# Antibody replacements against a bacterial DUF6883 domain-containing protein

Target: MLLENANKAIIDIRKLRDYCLSKSHPRGKHKANVFEKVINLEAKDANKLKVLLYKAVNNSDAKFLTKDNFGSRYQIDFQIENNNKIATIRSLWIVRNEDGIPRLITCYVL

Starting antibody (heavy chain H:, light chain L:, each numbered sequentially): VH: EVQLVQSGAEVKKPGASVKVSCKASGYTFTSYQLYWVRQAPGQGLEWIGEIIIQKDIFNFNEKFKSRATLTVDTSTSTAYLELSSLRSEDTAVYYCARARKGYYWGQGTLVTVSS VL: DIQMTQSPSSLSASVGDRVTITCKASQNVNNYLAWFQQKPGKAPKGLIRSVSTLLSGVPSRFSGSGSGTDFTLTISSLQPEDFATYYCQQHNLLTWTFGQGTKVEIK

Backbone model:
């Protein structure tokens, strides 16, 4: 299913730059190493990854995972090409109960 | 009723530019992406690019990236494709389209490039 | 880049026939596969998204199947209004790639 309000989706760039693509983050460094090795995305590419995630949330079907008091959680898997390398990225989103707007939780290379 | 109405046919010389318009109605313009596709005479469909209007984000087919410009005017609910450095092989019908919750296409704009 | 190859390039069939069109991707496109219909002189019209999901207003005689690299559009009982060219389209790389088209002619 395509997420409602995907055009209004919110991506905190710090989740990308300082976590998903950060080689120095205690928990994020393993994600960051895979992003660099597999698809050549590093912390300096955080804005590029943000743009790709906006394209994905608007264009790709979401899989419902769970619902709680904060909202409904969804998975969006999408494929990208960067510098002639191709990878599948899994992104996790929450659609909050209070406004129905998708917010990026995290992403990583499968 | 969702409608995408495009500007009229154009005849251009090689090396010129063309700007095709696509006026949207019947929905919230900024809530949906717009796509541009072309079709040369007797040929198949070729994707040019897209815009995520709310975020002002563009994605291009690499073939067109150096020559294509996508813009919008949200006050008139109108999208524009500009293609520069035209060649005879750019002769085609150019379509705008909306892809979420159905596919809606403009009627097409014939652009003819000849000397 | 992903290439999409349709078979056949054209076919002729009678009203009531079952028509099958195949689409092969050069690499896995997962379920990001759509089908479009285009009648002569008209813009394309969406038929199916996500391999098998019929779009609103599309007759139930149209169906889609397949996975990964191999996909099929089926018209269970061809009608006179189904004279058209059919295109498959992938968006797995967040870009659009169309097949070359399959022209269906009604005898």
């Amino acid at each position: 299913m395509l997420l409602e309000n995907a055009n209004k989706a919110i991506i905190d760039i710090r989740k990308l730059r300082d976590y998903c693509l950060s080689k120095s983050h205690p928990r994020g460094k393993h994600k960051a190493n895979v992003f660099e090795k597999v698809i050549n995305l590093e912390a300096k590419d955080a804005n590029k990854l943000k743009v790709l995630l906006y394209k994905a949330v608007n264009n790709s079907d979401a899989k419902f995972l769970t619902k709680d008091n904060f909202g409904s959680r969804y998975q969006i898997d999408f494929q990208i090409e960067n510098n002639n390398k191709i990878a599948t990225i899994r992104s996790l989103w929450i659609v909050r109960n209070e406004d129905g707007i998708p917010r990026l939780i995290t992403c990583y290379v499968l | 009723e969702v409608q995408l109405v495009q500007s009229g046919a154009e005849v251009k010389k090689p090396g010129a530019s063309v700007k095709v318009s696509c006026k949207a109605s019947g929905y919230t313009f900024t809530s949906y992406q717009l796509y541009w596709v072309r079709q040369a005479p007797g040929q198949g469909l070729e994707w040019i690019g897209e815009i995520i209007i709310q975020k002002d984000i563009f994605n291009f087919n690499e073939k067109f990236k150096s020559r294509a410009t996508l813009t919008v005017d949200t006050s008139t609910s109108t999208a524009y494709l500009e293609l520069s450095s035209l060649r005879s092989e750019d002769t085609a019908v150019y379509y705008c389209a909306r892809a979420r919750k159905g596919y809606y296409w403009g009627q097409g704009t014939l652009v003819t490039v000849s000397s | 880049d992903i290439q999409m190859t349709q078979s056949p390039s054209s076919l002729s069939a009678s009203v009531g026939d079952r028509v099958t069109i195949t689409c092969k991707a050069s690499q896995n496109v997962n379920n990001y596969l759509a089908w479009f219909q285009q009648k002569p002189g008209k813009a394309p019209k969406g038929l199916i998204r996500s391999v098998s999901t019929l779009l609103s207003g599309v007759p139930s005689r149209f169906s889609g199947s397949g996975s990964g690299t191999d996909f099929t559009l089926t018209i269970s009982s061809l009608q006179p209004e189904d004279f058209a060219t059919y295109y498959c389209q992938q968006h797995n790389l967040l870009t659009w790639t169309f097949g070359q088209g399959t022209k269906v002619e009604i005898k």

All structures and binding effects here come from computer modelling rather than measurement.

## H: isoleucine 52 to tryptophan

H:Ile52 rests against target Tyr54 and Lys55. What does a larger side chain do?

Prediction: The modelled interaction gets weaker. Tryptophan keeps those partners, but neighbouring residues lose contacts with target Asn7, Asn58 and Asn59, suggesting that its bulk displaces them.

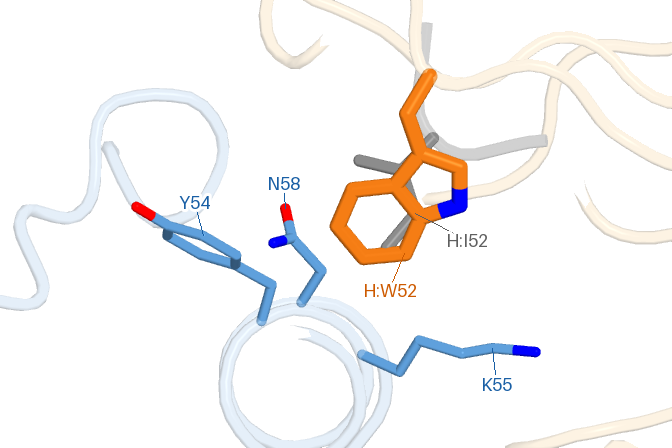
H: isoleucine 52 (gray) to tryptophan (orange), with target Tyr54 and Lys55 (blue). Each close-up shows one of several predicted models, with close polar atoms joined by dashes; only those that persist from model to model count as bonds in the text.

## H: arginine 100 to leucine; L: asparagine 28 to threonine

H:Arg100 touches target Leu2 and hydrogen-bonds to the Leu3 and Asn58 backbones; L:Asn28 grazes target Gln79. How does this mutant fare?

Prediction: The modelled interaction becomes much weaker, with no reliable pose. Leucine's inability to make arginine's hydrogen bonds is a plausible cause.

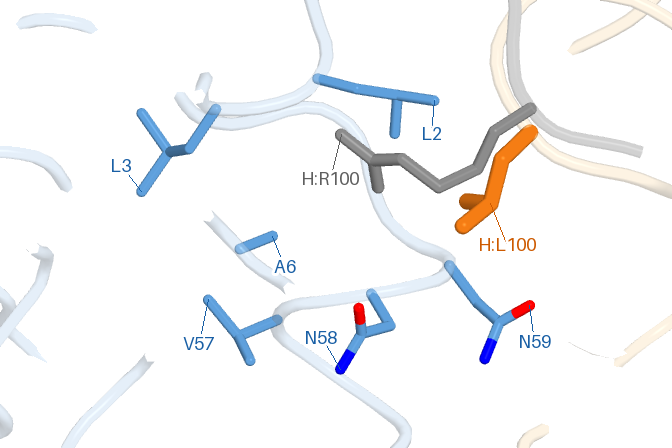
H: arginine 100 to leucine, with target Leu3 and Asn58.

## L: leucine 94 to tryptophan

L:Leu94 lies against target Lys55, Ala56 and Phe78. How does an aromatic ring compare?

Prediction: Modelled binding weakens. Tryptophan additionally reaches target Leu52 and Asn59, so the contacts do not explain the decline.

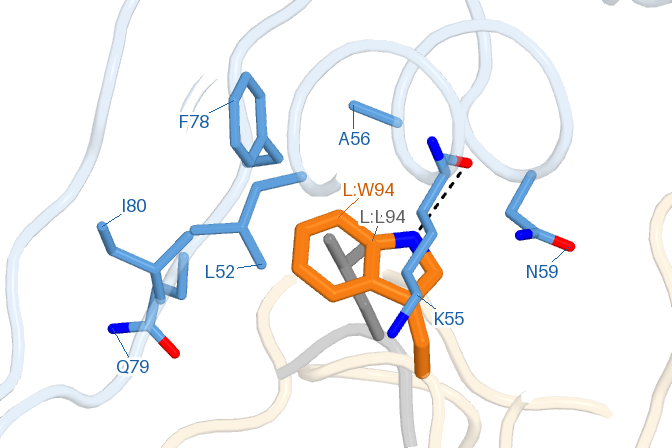
L: leucine 94 to tryptophan, with target Lys55 and Phe78.

## H: serine 31 to lysine; L: asparagine 31 to serine, serine 50 to lysine, asparagine 92 to aspartate

H:Ser31 brushes target Asn7, and L:Asn31 has no regular partner. L:Ser50 and L:Asn92 hydrogen-bond to target Asp61 and Gln79, respectively. What follows?

Prediction: The modelled interaction is far weaker, and no dependable pose emerges. New charges may disrupt the hydrogen bonds, but no replacement is isolated.

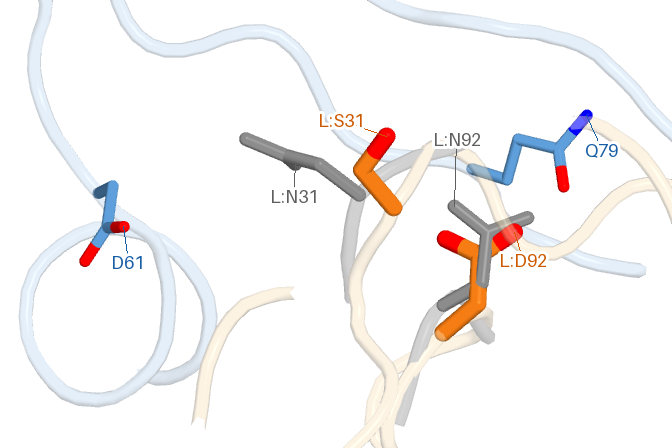
L: asparagine 92 to aspartate and asparagine 31 to serine, with target Asp61 and Gln79.

## H: tyrosine 35 to proline, phenylalanine 58 to asparagine, arginine 100 to lysine; L: arginine 49 to glycine

H:Tyr35 hydrogen-bonds to target Asn59, H:Phe58 skims target Lys55, H:Arg100 holds the target backbone, and L:Arg49 salt-bridges target Asp61. What is the net effect?

Prediction: A weaker modelled interaction. Proline and glycine lose those contacts, while H:Asn58 still skims the target. Lysine touches target Leu2 and Asn58 without backbone bonds, suggesting that charge alone cannot replace arginine.

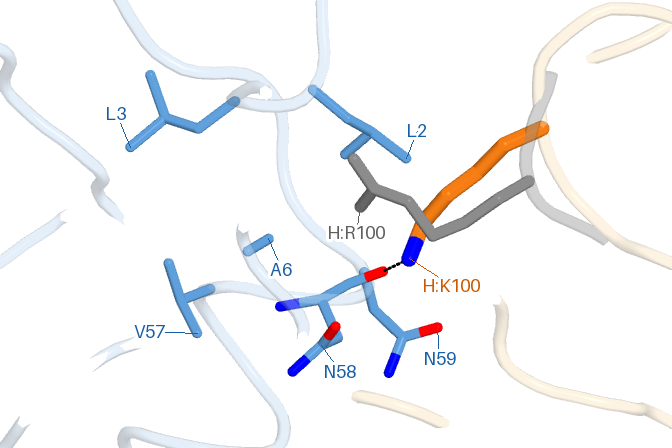
H: arginine 100 to lysine, with target Leu2 and Asn58.

## H: glutamine 33 to histidine

H:Gln33 sits against target Asn58. How does histidine compare?

Prediction: The modelled interaction weakens. That contact survives, but H:Gln54 loses its hydrogen bond to target Asn7, perhaps because the rigid ring shifts the adjacent loop.

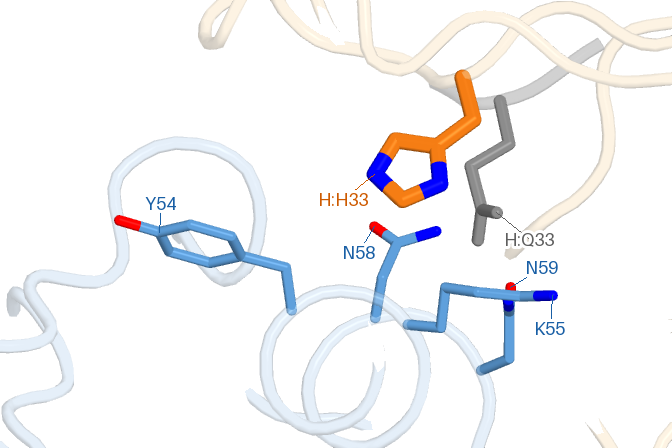
H: glutamine 33 to histidine, with target Asn58.

## H: glutamate 50 to arginine, lysine 101 to isoleucine

H:Glu50 hydrogen-bonds to target Asn59, and H:Lys101 pairs with target Glu4. What happens when their charges change?

Prediction: Computed binding gets much weaker, leaving the pose uncertain. Isoleucine cannot form the salt bridge, and arginine may not fit glutamate's place; either could matter.

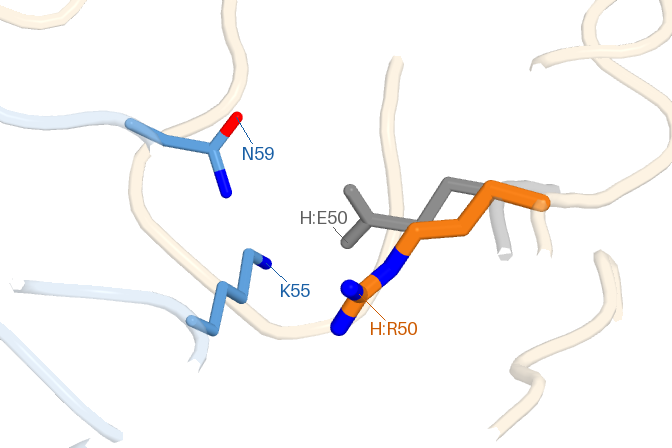
H: glutamate 50 to arginine, with target Lys55 and Asn59.

## L: tyrosine 32 to glutamate, arginine 49 to tyrosine

L:Tyr32 touches target Ser60 and hydrogen-bonds to the Asp77 backbone; L:Arg49 pairs with target Asp61. Which way does this mutant go?

Prediction: The modelled interaction gets weaker. Glutamate still touches Ser60 but sits near Asp61, whose salt bridge is gone, so repulsion probably contributes.

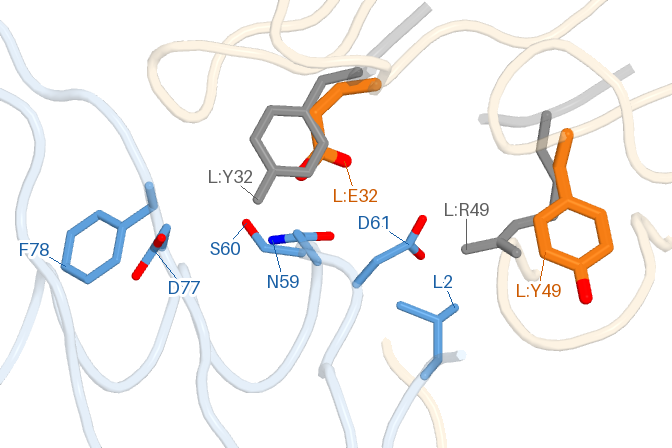
L: tyrosine 32 to glutamate and arginine 49 to tyrosine, with target Ser60 and Asp61.

## H: lysine 101 to tyrosine; L: asparagine 28 to leucine, histidine 91 to arginine, leucine 94 to tryptophan

H:Lys101 pairs with target Glu4, L:Asn28 and L:His91 graze target Gln79 and Asn59, and L:Leu94 meets target Lys55, Ala56 and Phe78. What results?

Prediction: Modelled binding weakens sharply. Tyrosine and arginine hydrogen-bond to target Leu2 and Asn59, respectively, but the salt bridge disappears and tryptophan touches only target Leu52. H:Tyr35 and H:Arg100 lose bonds to target Asn59 and Asn58, suggesting a shifted fit.

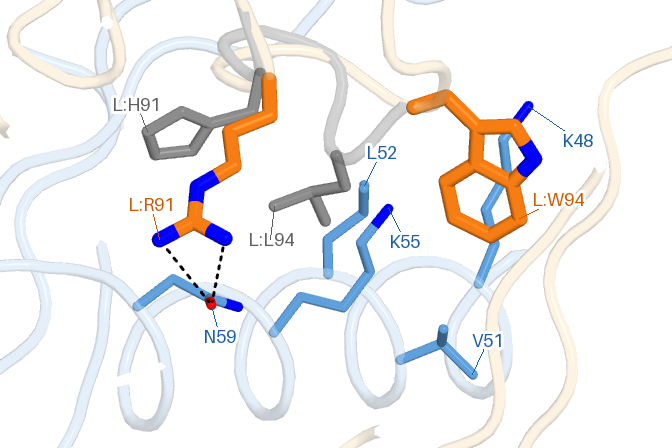
L: leucine 94 to tryptophan and histidine 91 to arginine, with target Leu52 and Asn59, the old binder overlaid on the new pose.

## H: isoleucine 52 to leucine

H:Ile52 contacts target Tyr54 and Lys55. What does moving its branch point do?

Prediction: The modelled interaction gets stronger, and this mutant succeeds the starting antibody as the best design so far. Unchanged contacts leave the gain unexplained; leucine may fit this helix better without tryptophan's bulk.

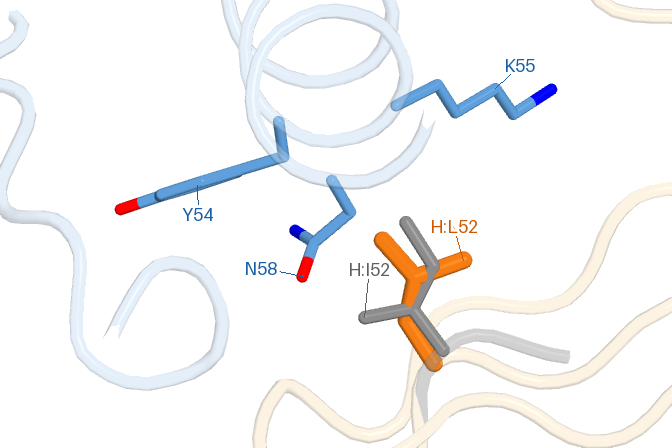
H: isoleucine 52 to leucine, with target Tyr54 and Lys55.

## H: arginine 100 to glycine

H:Arg100 engages target Leu2, Leu3 and Asn58. What happens without its side chain?

Prediction: The modelled interaction is far weaker. Glycine scarcely reaches Leu2, the backbone bonds vanish, and light-chain contacts rearrange. This lone replacement suggests that arginine anchors the interface.

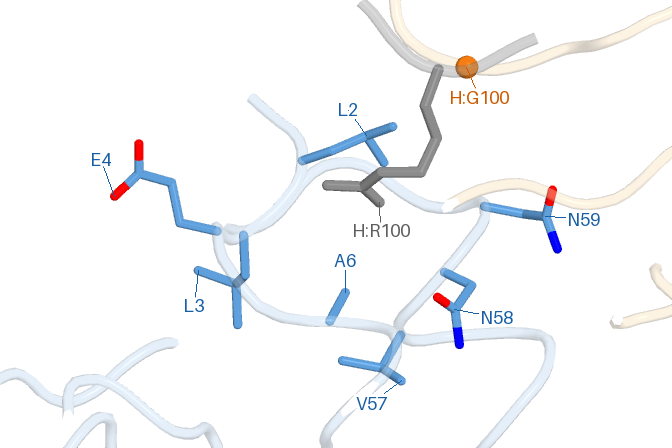
H: arginine 100 to glycine, with target Leu2, Leu3 and Asn58.

## L: tyrosine 32 to lysine, leucine 94 to glutamine

L:Tyr32 contacts target Ser60 and Asp77; L:Leu94 now touches target Lys55 and Phe78. How do flexible polar residues fare?

Prediction: Modelled binding strengthens, and both replacements join the best design so far. Lysine hydrogen-bonds to Ser60, glutamine to the target's Leu52 backbone, and L:Asn30 to target Gln79. Positive charge may suit this acidic neighbourhood, though neither replacement earns sole credit.

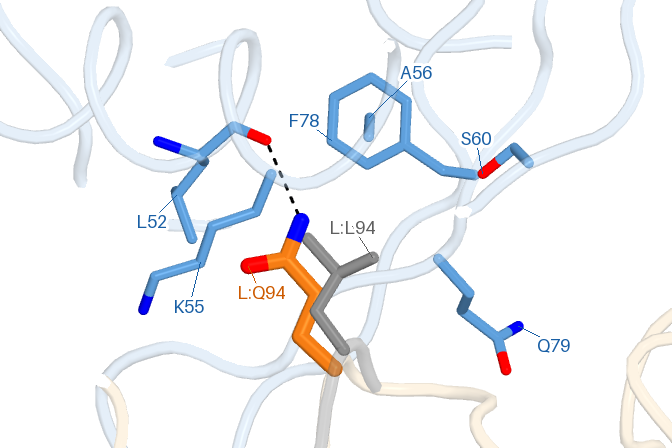
L: leucine 94 to glutamine, with target Leu52 and Lys55.

## L: asparagine 92 to threonine

L:Asn92 hydrogen-bonds to target Gln79. What does threonine change?

Prediction: The modelled interaction weakens. Threonine also bonds to Gln79, so the contacts offer no explanation.

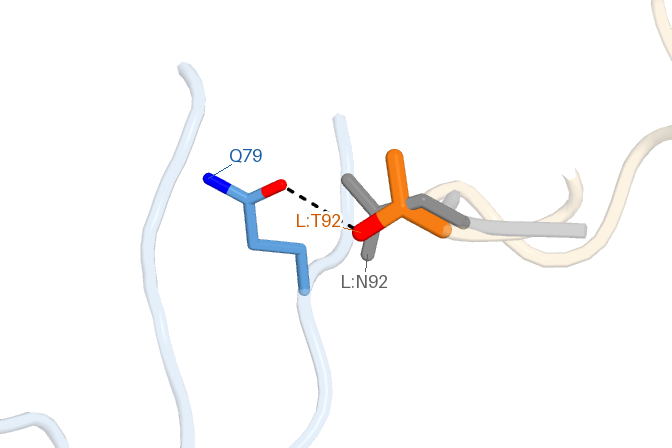
L: asparagine 92 to threonine, with target Gln79.

## H: serine 31 to asparagine, tyrosine 35 to histidine, arginine 100 to asparagine; L: arginine 49 to histidine

H:Ser31 brushes target Asn7, H:Tyr35 bonds to target Asn59, H:Arg100 holds the target backbone, and L:Arg49 contacts target Leu2 and Asp61. What is the balance?

Prediction: A much weaker modelled interaction. H:Asn31 bonds to Asn7, but both histidines lack lasting contacts and H:Asn100 misses target Leu3. These losses probably outweigh the gain.

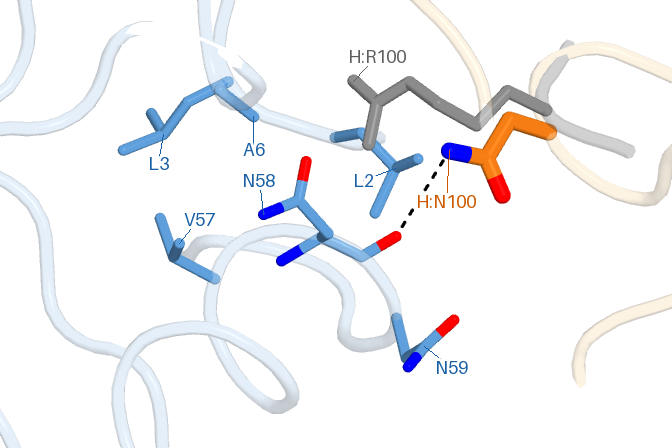
H: arginine 100 to asparagine, with target Leu3 and Asn58.

## L: arginine 49 to proline, leucine 93 to tyrosine

L:Arg49 meets target Leu2 and Asp61; L:Leu93 lies along target Gln79 and Ile80. How does this pair fare?

Prediction: Computed binding weakens greatly. Tyrosine adds target Ile86, but H:Tyr35 releases target Asn59, and proline forfeits the salt bridge and may distort the framework.

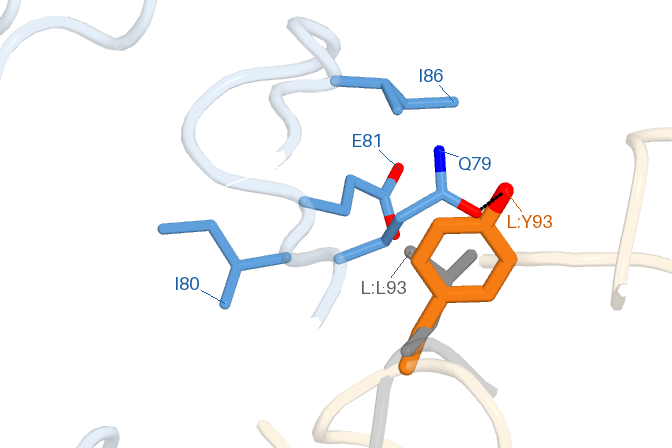
L: leucine 93 to tyrosine, with target Gln79, Ile80 and Ile86.

## H: serine 31 to alanine, glutamine 33 to methionine, glycine 102 to glutamine; L: asparagine 30 to leucine

H:Ser31 grazes target Asn7, and H:Gly102 has no regular partner. H:Gln33 now hydrogen-bonds to target Asn58 and Asn59, and L:Asn30 to target Gln79. What follows?

Prediction: The modelled interaction gets stronger, so all four carry forward. Methionine rests on Asn58, leucine on target Phe78 and Gln79, and L:Leu93 reaches target Ile86. Alanine and glutamine add no contacts. Nonpolar packing may outweigh the lost hydrogen bonds, including H:Tyr35's, but individual contributions are unknown.

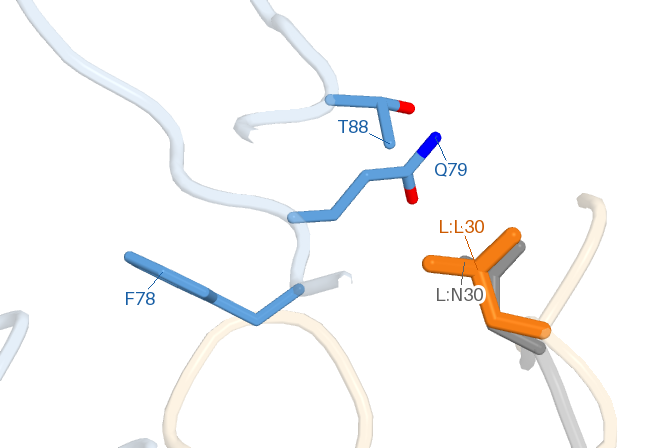
L: asparagine 30 to leucine, with target Phe78 and Gln79.

## H: glutamine 54 to leucine

H:Gln54 touches and hydrogen-bonds to target Asn7. What does a nonpolar residue do?

Prediction: The modelled interaction stays about the same, and glutamine is retained. Leucine lies against target Asn7 and Lys8, perhaps offsetting the lost bond.

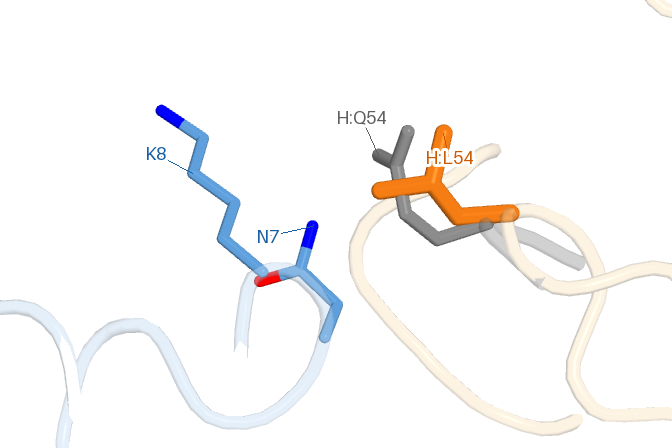
H: glutamine 54 to leucine, with target Asn7 and Lys8.

## What this target wants

The best design overall carries H:Ala31, H:Met33, H:Leu52, H:Gln102, L:Leu30, L:Lys32 and L:Gln94, and its modelled interaction is far stronger than the starting antibody's.

Final sequence: VH: EVQLVQSGAEVKKPGASVKVSCKASGYTFTAYMLYWVRQAPGQGLEWIGEILIQKDIFNFNEKFKSRATLTVDTSTSTAYLELSSLRSEDTAVYYCARARKQYYWGQGTLVTVSS VL: DIQMTQSPSSLSASVGDRVTITCKASQNVLNKLAWFQQKPGKAPKGLIRSVSTLLSGVPSRFSGSGSGTDFTLTISSLQPEDFATYYCQQHNLQTWTFGQGTKVEIK

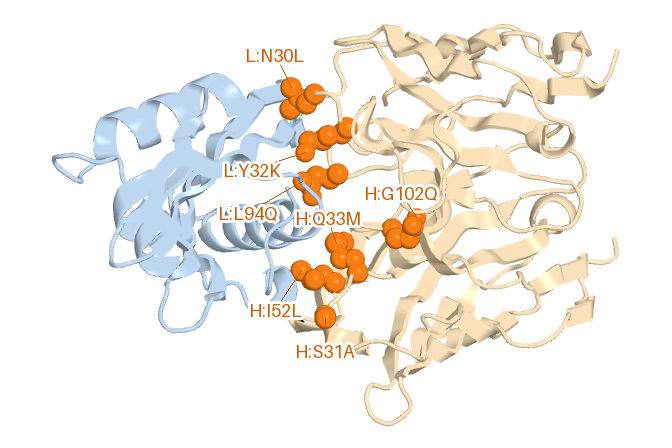
The final complex, with the target pale blue, the binder pale orange and changed side chains as orange spheres.

The predictions favor arginine at H:100, bonding to the target's Leu3 and Asn58 backbones. They also favor positive charges at H:101 and L:49, opposite target Glu4 and Asp61, though these were replaced only in combinations. Leucine suits H:52, against target Tyr54, and asparagine is preferred to threonine at L:92, beside target Gln79.

Grouped replacements support nonpolar side chains at H:33 and L:30 and flexible hydrogen-bond donors at L:32 and L:94. H:54 accepts glutamine or leucine.

The predictions argue against tryptophan at H:52 or L:94, histidine at H:33, negative charge near target Asp61, and trading salt bridges for extra contacts elsewhere.